The target is an acyl-CoA thioesterase from Hyphomicrobiales, with the sequence: MTVTTERPSRDAFPAKTIQTLRYNDMDTAGHVNNAVYATLFEAGRVPLLYNPEQEMPPAGCHFSIVRLTINFLAETTWPGEVTIGTAVTRIGNSSADLFQAIFDGDRCCATAENVIVLTDSTTRKSTKLPDHARAWLQTLMLQEQG

The starting binder is an antibody Fv, numbered sequentially along its heavy (H:) and light (L:) chains: VH: QVQLQESGPGLVKPSETLSLTCTVSGFSLTKYDLHWVRQAPGKGLEWLGVIETIGSPFYNTPFTSRLTISVDTSKNQFSLKLSSVTAADTAVYYCARASSLYSDHWGQGTLVTVSS VL: EIVLTQSPDFQSVTPKEKVTITCRASQSVYTLLHWYQQKPDQSPKLLIKHASTLLSGIPSRFSGSGSGTDFTLTINSLEAEDAATYYCQQTGSSPYTFGQGTKLEIK

The predicted pose of the binder on its target:
């Protein structure tokens, strides 16, 4: 098991989103339901992918999530808040890879790997990322601290 | 270690289809896009197209009607087919992998000559 | 498509000298400009990504700079092994075009 993205530092992420946990997020065992983590990770992506100042999503397009892989590392309980770190790890022709992590304080509770695809809203097919979207995603690349 | 190796016939007749295979190892096809680039003798590099991790191919404009790029993940192979070739298609053909579109590993290249 | 124009096309250089190669884009590619080295009968090798980030294992005599439309590759103290053709590539807009190349030879 490598130490790179499996135990990420909170400070490695260029984007951070705070979410308050809800009582309704708990399962019968008293911990945040595993399915809720997908919703928390989504909350971390939205400010990057739905950003009017950056023309995101590009006109006539939307982002589709085509893969989401979540690793559950530690349990989290209500009450409290978590921090969702979001970074880009790859930018392709029509797609990008995101890496995300959820922190309770400094403790990493879950990680996610995502693949997003820019989709033309009319044809419903993948379409190339326009220049400004590539540039925006480039500013969000995960920084390697060597 | 990361390896890419082009293979296919070195001679193709005009009007026929050029068909190449790139066999890869040492990395996950779910993490890297795969590109084809060619270089005519004595000339510069020409980007032909890409197949993304999601299986979507994109082609350079002059090739959209003639070029097909595909992947077979079960064999760790991706392929190029270029139909209706002419002498202008004589080149060294490279496969390459890319994380964020820049190509960090290249195959050794294979020369394809189009001649009757 | 974005045209990349390199300068010079060819340069004969003396070892230990500083060499500068430029790449100019027909429109902004932000920092999405990369440099490759190709020695005779070899595949291209990535030297620099994102205008200025040196790849692991590349000698520190190589550096890159620029953004927007104007980019520079610098070799601060040329070694004989640096005789090669150098290409810039932009990835800001599909198709991902290359410059025409700059050939460096040793005097």
């Amino acid at each position: 098991m490598t130490v790179t993205t499996e135990r990420p530092s909170r400070d490695a992420f260029p984007a951070k989103t705070i979410q308050t946990l809800r009582y309704n997020d708990m399962d019968t065992a008293g911990h945040v339901n595993n399915a809720v983590y997908a919703t928390l990770f989504e909350a971390g992506r939205v400010p990057l992918l739905y950003n009017p100042e950056q023309e995101m999503p590009p006109a006539g397009c939307h982002f589709s999530i085509v893969r989401l892989t979540i690793n559950f590392l530690a349990e989290t309980t209500w009450p409290g808040e978590v921090t969702i770190g979001t970074a880009v790890t790859r930018i392709g022709n029509s797609s990008a890879d995101l890496f995300q992590a959820i922190f309770d304080g400094d403790r990493c509770c879950a990680t996610a790997e995502n693949v997003i695809v820019l989709t033309d809203s009319t044809t419903r097919k993948s379409t190339k990322l326009p220049d400004h979207a590539r540039a925006w995603l480039q500013t969000l690349m995960l920084q390697e601290q060597g | 270690q990361v390896q890419l190796q082009e293979s296919g016939p070195g001679l193709v007749k005009p009007s026929e289809t050029l068909s190449l295979t790139c066999t890869v190892s040492g990395f996950s096809l779910t993490k890297y896009d795969l590109h084809w680039v060619r270089q005519a003798p004595g000339k510069g590099l020409e980007w032909l197209g890409v197949i993304e991790t999601i299986g979507s191919p994109f082609y350079n404009t002059p090739f959209t009607s003639r070029l097909t790029i595909s992947v077979d993940t079960s064999k760790n192979q991706f392929s190029l087919k270029l139909s209706s070739v002419t002498a202008a298609d004589t080149a060294v053909y490279y496969c390459a992998r890319a994380s964020s579109l820049y190509s960090d590993h290249w195959g050794q290249g294979t020369l394809v000559t189009v001649s009757s | 498509e974005i045209v990349l124009t390199q300068s010079p096309d060819f340069q004969s250089v003396t070892p230990k000298e500083k060499v500068t190669i430029t790449c100019r884009a027909s429109q902004s590619v932000y920092t999405l400009l990369h440099w490759y080295q190709q020695k005779p009968d070899q595949s291209p090798k990535l030297l620099i990504k994102h205008a200025s980030t040196l790849l692991s294992g590349i000698p520190s005599r190589f550096s890159g700079s620029g953004s927007g439309t104007d980019f520079t590759l610098t070799i601060n103290s040329l070694e004989a092994e640096d005789a090669a053709t150098y290409y810039c590539q932009q990835t800001g807009s599909s198709p991902y075009t290359f410059g025409q190349g700059t050939k460096l030879e040793i005097k």

All structures and binding changes described here are computed predictions, not measurements.

Carrying L:His50Arg, the first mutant is predicted to bind less well than the starting design, which remains the incumbent. In CDR-L2, the histidine lies against Gln138 of the target (whose residues take no prefix) and hydrogen-bonds to it. The arginine variant cannot be placed reliably, so its contacts are unknown, but a compact ring may suit this helical site better than a long, charged chain.

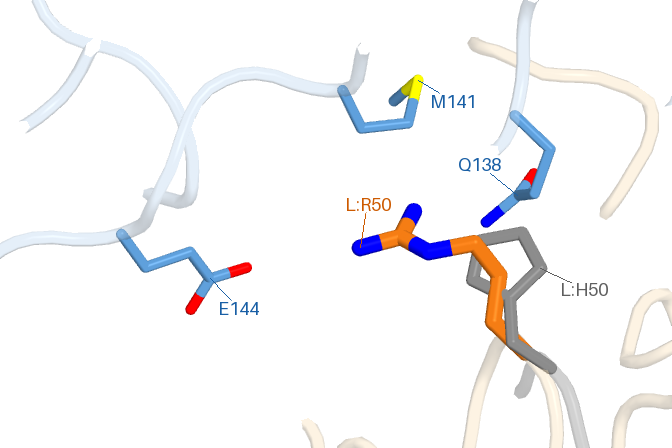
L:His50Arg near target Gln138, Met141 and Glu144, with the old side chain in gray, the new one in orange and target residues in blue. The close-ups each come from a single predicted structure, whose polar contacts are dashed; the text counts only contacts that most of the models share.

The substitutions H:Val50Glu/L:Pro95Asp make the binder's predicted hold far tighter, and both are carried forward. In CDR-H2, the valine only rests against Asn93 in a target loop, whereas the glutamate hydrogen-bonds to it. In CDR-L3, the aspartate grazes Lys128, where the proline has no stable contact. Packing on Arg90 and Gly92 increases, although hydrogen bonds to Ile91, Ser126 and Asp131 are lost. A polar partner for Asn93 is a plausible source of the gain, but neither substitution is tested alone.

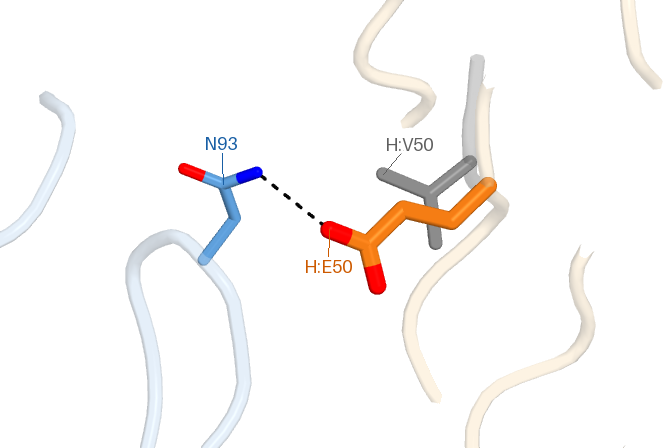
H:Val50Glu beside target Asn93.

Should H:Glu50Val/H:Thr53Asn be adopted, the target is expected to be held more weakly, so the incumbent stays. The asparagine keeps the threonine's hydrogen bond and packing with Arg90 and adds a bond to Asp97, but the restored valine scarcely reaches Asn93. New interactions elsewhere, including a salt bridge from L:Asp95 to Lys128, do not compensate. This fits a role for the bond from H:Glu50 to Asn93, although the asparagine may have a cost of its own.

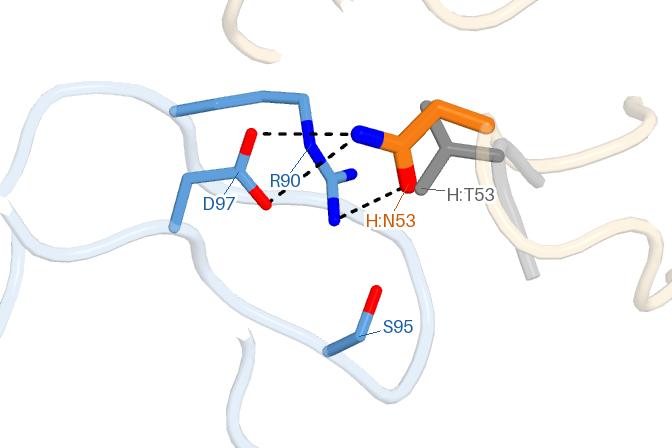
H:Thr53Asn with target Arg90, Ser95 and Asp97.

With H:Ser99Tyr/L:Ser93Arg in place, the binder is predicted to fall far short of the incumbent. H:Ser99 in CDR-H3 forms a backbone-to-backbone hydrogen bond with Ile91, while L:Ser93 only brushes Asp131 and Arg134. The mutant yields no dependable arrangement of the complex. The tyrosine might crowd the target strand, or the arginine might be repelled by Arg134, but both ideas are conjecture.

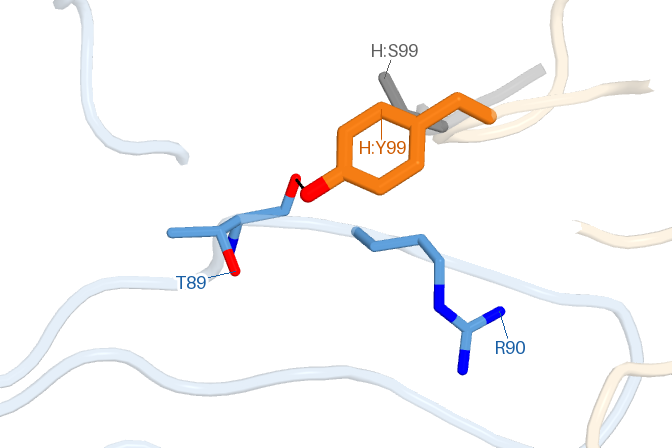
H:Ser99Tyr near target Thr89 and Arg90.

Carrying H:Ile54Leu/L:Ser94Ile, the binder is impaired in modelled binding, and the pair is dropped. The leucine packs against Val66 and Val115 instead of Val117. At L:94, isoleucine lies against Asn93 and Lys128 but lacks the serine's backbone hydrogen bond to Asn93. H:Glu52 also loses its bond to the Ser95 backbone, while L:Ser93 regains one to Asp131. The added nonpolar contact may not repay the bonds lost around Asn93 and Ser95.

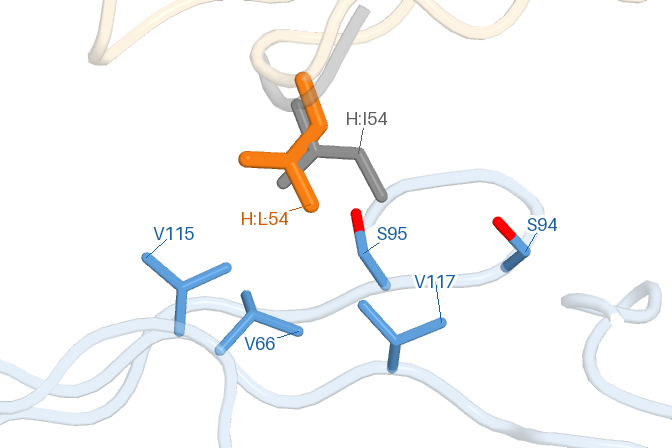
H:Ile54Leu among target Val66, Ser95, Val115 and Val117.

The single substitution H:Ser99Gly tightens the predicted hold and gives a new incumbent. Glycine retains the main-chain hydrogen bond with Ile91, and H:Glu50 gains packing against Asn93. Because the bond to Ile91 needs no side chain, removing one may let CDR-H3 settle more comfortably against the target strand.

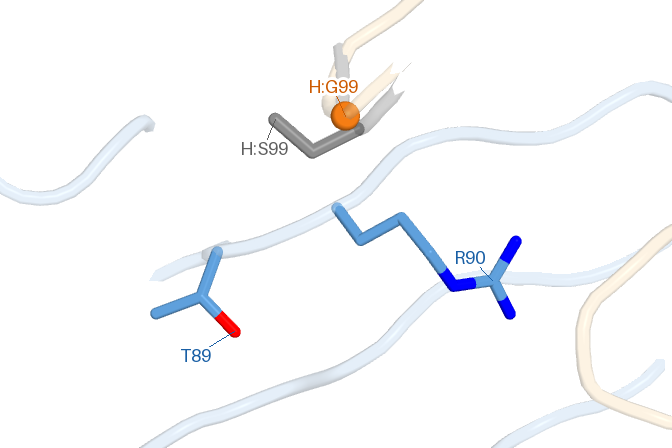
H:Ser99Gly near target Thr89 and Arg90.

Were H:Asp33Gly/L:Asp95Glu adopted, the computed hold on the target would be far weaker, and neither is kept. H:Asp33 in CDR-H1 packs against Arg90 and forms a salt bridge with it, whereas glycine hardly meets it. The glutamate at L:95 loses the aspartate's faint contact with Lys128. Hydrogen bonds from H:Gly99 to Ile91 and from L:His50 to Gln138 also disappear, though the H:Lys31 backbone gains one to Arg90. Depriving Arg90 of its countercharge is the likeliest cause, but the pair does not isolate it.

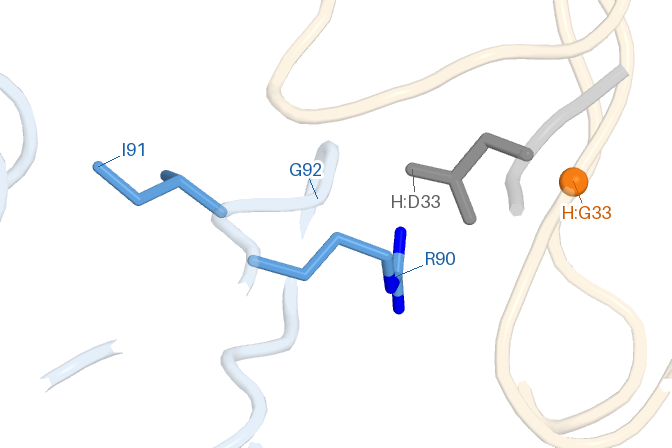
H:Asp33Gly with target Arg90, Ile91 and Gly92.

With H:Phe58Ile/H:Tyr102Leu in place, the binder greatly underperforms the incumbent in predicted binding. The phenylalanine ring covers Asn93, Ser94 and Lys128, while H:Tyr102 has no persistent contact with the target. The mutant's placement is too uncertain to show what replaces these interactions. Isoleucine may be a poor substitute for a broad aromatic face, or the tyrosine may support the binder's own loop structure.

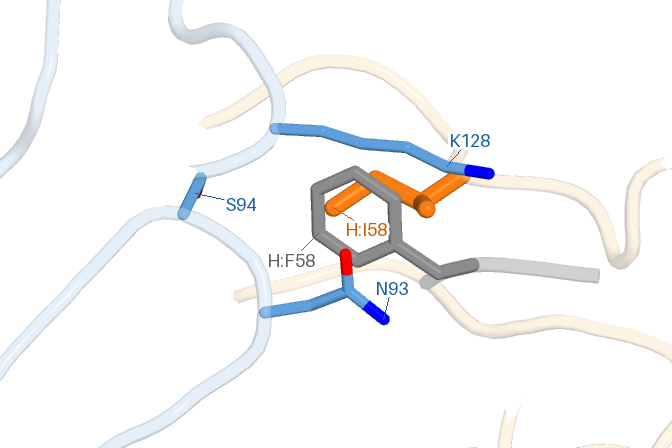
H:Phe58Ile with target Asn93, Ser94 and Lys128.

Carrying H:Ser100Gly/H:Ser103Phe, the binder is improved in predicted binding and becomes the incumbent. The contacts at these positions do not explain why: glycine keeps only a trace of the serine's packing against Met141, and neither residue at H:103 steadily touches the target. Elsewhere, L:Thr31 gains a hydrogen bond to Gln138, while some contacts with Gly92, Asn93 and Lys128 lapse. An indirect effect on the shape of CDR-H3 is possible, from either substitution or both.

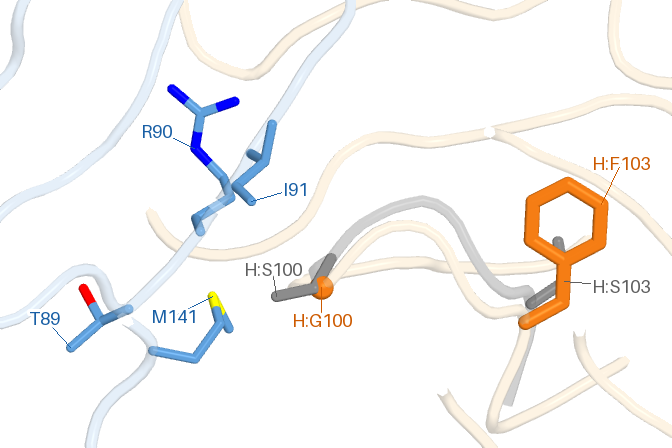
H:Ser100Gly/H:Ser103Phe with target Thr89, Arg90, Ile91 and Met141.

The substitution L:Ser94Tyr leaves the modelled hold neither appreciably tighter nor looser, so the serine stays. Where serine only skims the target, tyrosine packs against Asn93, Lys128 and Arg134. A salt bridge from H:Glu52 to Arg90 and further backbone hydrogen bonds appear, but heavy-chain packing on Gly92, Ser94 and Arg134 is lost. The site seems to have room for a ring, with gains and losses roughly cancelling.

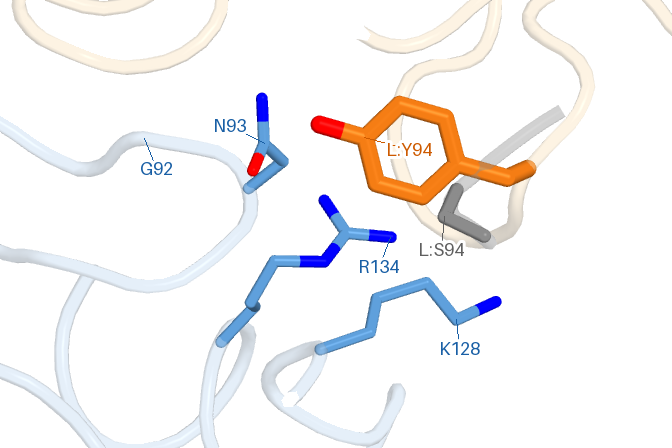
L:Ser94Tyr among target Gly92, Asn93, Lys128 and Arg134.

Should H:Gly99Val/L:Thr91Ile be adopted, the target is predicted to be held far more weakly, and the incumbent stands. Valine presses against Arg90 but forfeits the glycine's main-chain bond with Ile91. The isoleucine's backbone bonds to Arg134, which the threonine only grazes, while L:Thr31 loses its bond to Gln138. A branched side chain at H:99 probably keeps the two backbones apart, although the light-chain substitution may contribute.

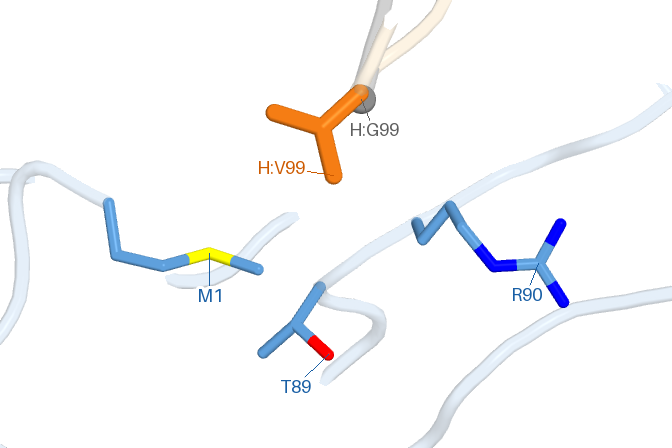
H:Gly99Val near target Thr89 and Arg90.

With H:Glu52Gln in place, the binder roughly matches the incumbent in computed binding, and the glutamate is retained. Both residues hydrogen-bond to the backbone of Asn93, Ser94 and Ser95 and to the side chains of the two serines. Packing against Ser94 is lost, as is that of H:Ile54 against Val117, while H:Glu50 and L:Ser94 gain bonds to Asn93 and Lys128, respectively. Reach and hydrogen bonding thus appear to matter more than charge at H:52.

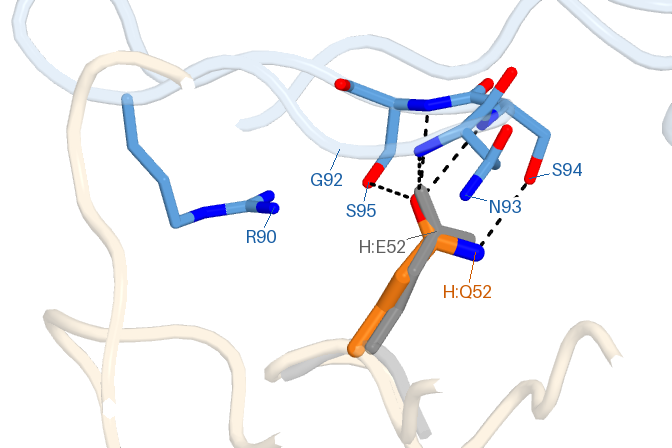
H:Glu52Gln with target Arg90, Gly92, Asn93, Ser94 and Ser95.

Carrying H:Thr53Ser/L:Tyr30Asp, the binder is severely impaired in predicted binding, and the pair is set aside. Serine preserves the threonine's hydrogen bond and packing with Arg90. In CDR-L1, the tyrosine spans Asp131 and Ala135 on the target helix, whereas aspartate reaches only Ala135, and L:Leu32 loses its own contact with that alanine. The contacts point to L:30 as the likelier cause, since a ring is removed and a negative charge is placed near Asp131.

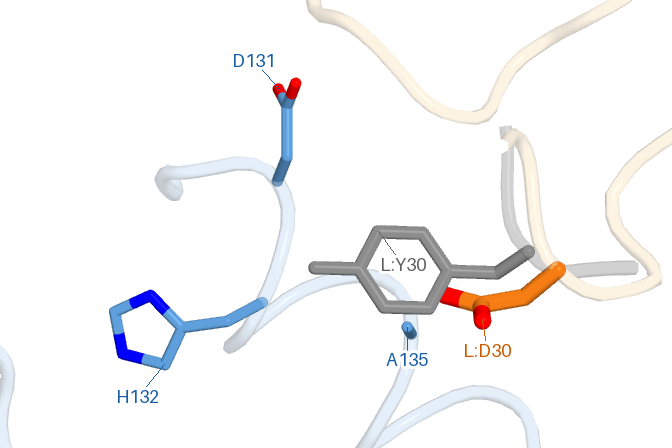
L:Tyr30Asp with target Asp131, His132 and Ala135.

The reversion H:Gly99Ser makes the predicted hold far looser, so glycine is kept. Serine maintains the backbone bond with Ile91 and adds packing against Arg90, so lost contacts do not account for the result. As with valine, the new contact with Arg90 may reflect crowding, which would agree with the earlier benefit of removing this side chain.

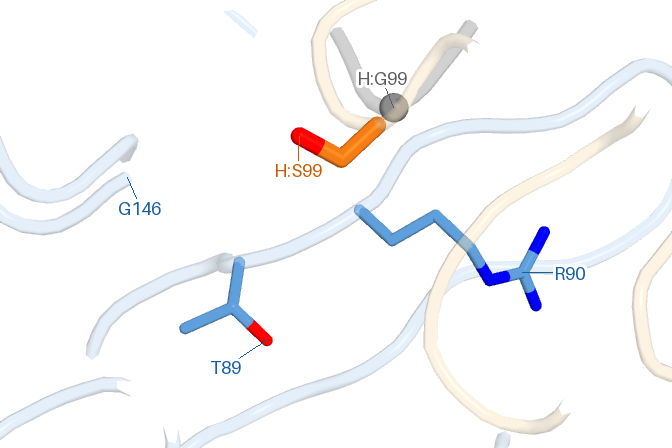
H:Gly99Ser near target Thr89 and Arg90.

The best design overall carries H:Val50Glu/H:Ser99Gly/H:Ser100Gly/H:Ser103Phe/L:Pro95Asp and is predicted to bind far better than the starting Fv, through a confidently modelled interface. Its sequence is: VH: QVQLQESGPGLVKPSETLSLTCTVSGFSLTKYDLHWVRQAPGKGLEWLGEIETIGSPFYNTPFTSRLTISVDTSKNQFSLKLSSVTAADTAVYYCARAGGLYFDHWGQGTLVTVSS VL: EIVLTQSPDFQSVTPKEKVTITCRASQSVYTLLHWYQQKPDQSPKLLIKHASTLLSGIPSRFSGSGSGTDFTLTINSLEAEDAATYYCQQTGSSDYTFGQGTKLEIK

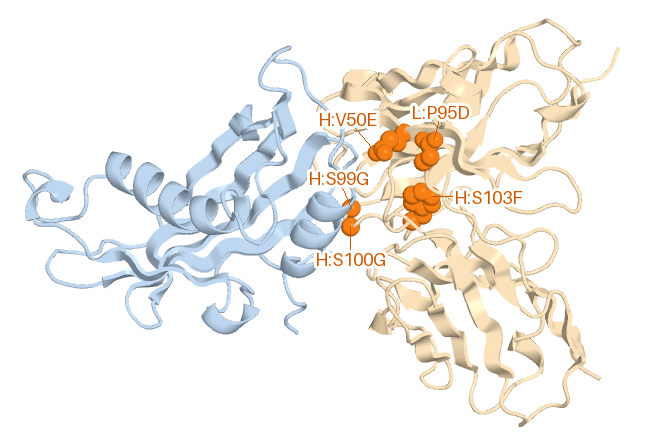
The whole final complex, with the target in pale blue, the binder in pale orange and side chains that differ from the start as orange spheres.

The predictions favor a binder whose heavy chain grips the target from Arg90 to Ser95 while its light chain covers the helix from Asp131 to Gln138. Arg90 is best met by an acid at H:33, supported by a small hydrogen-bonding residue at H:53. Asn93 and the following serines suit long polar side chains: glutamate at H:50, and glutamate or glutamine at H:52. Beside them, H:Ile54 and the ring of H:Phe58 supply nonpolar packing. The clearest preference is for glycine at H:99, where the backbone pairs with Ile91. H:Gly100 and H:Phe103 are favored as a pair, and L:Asp95 is supported only in company with H:Glu50. On the helix, the favored design sets an aromatic L:Tyr30 against Asp131 and Ala135, packs L:Leu32 alongside, and bonds to Gln138 through L:Thr31 and L:His50.

The predictions argue against adding a side chain at H:99 or placing arginine at L:50. On the less direct evidence of paired substitutions, they also discourage removing the acid at H:33, losing the ring at H:58 or introducing an acid at L:30. Extra bulk at L:94 brings no predicted benefit, so added packing is a lower priority than preserving the polar contacts from Arg90 to Ser95.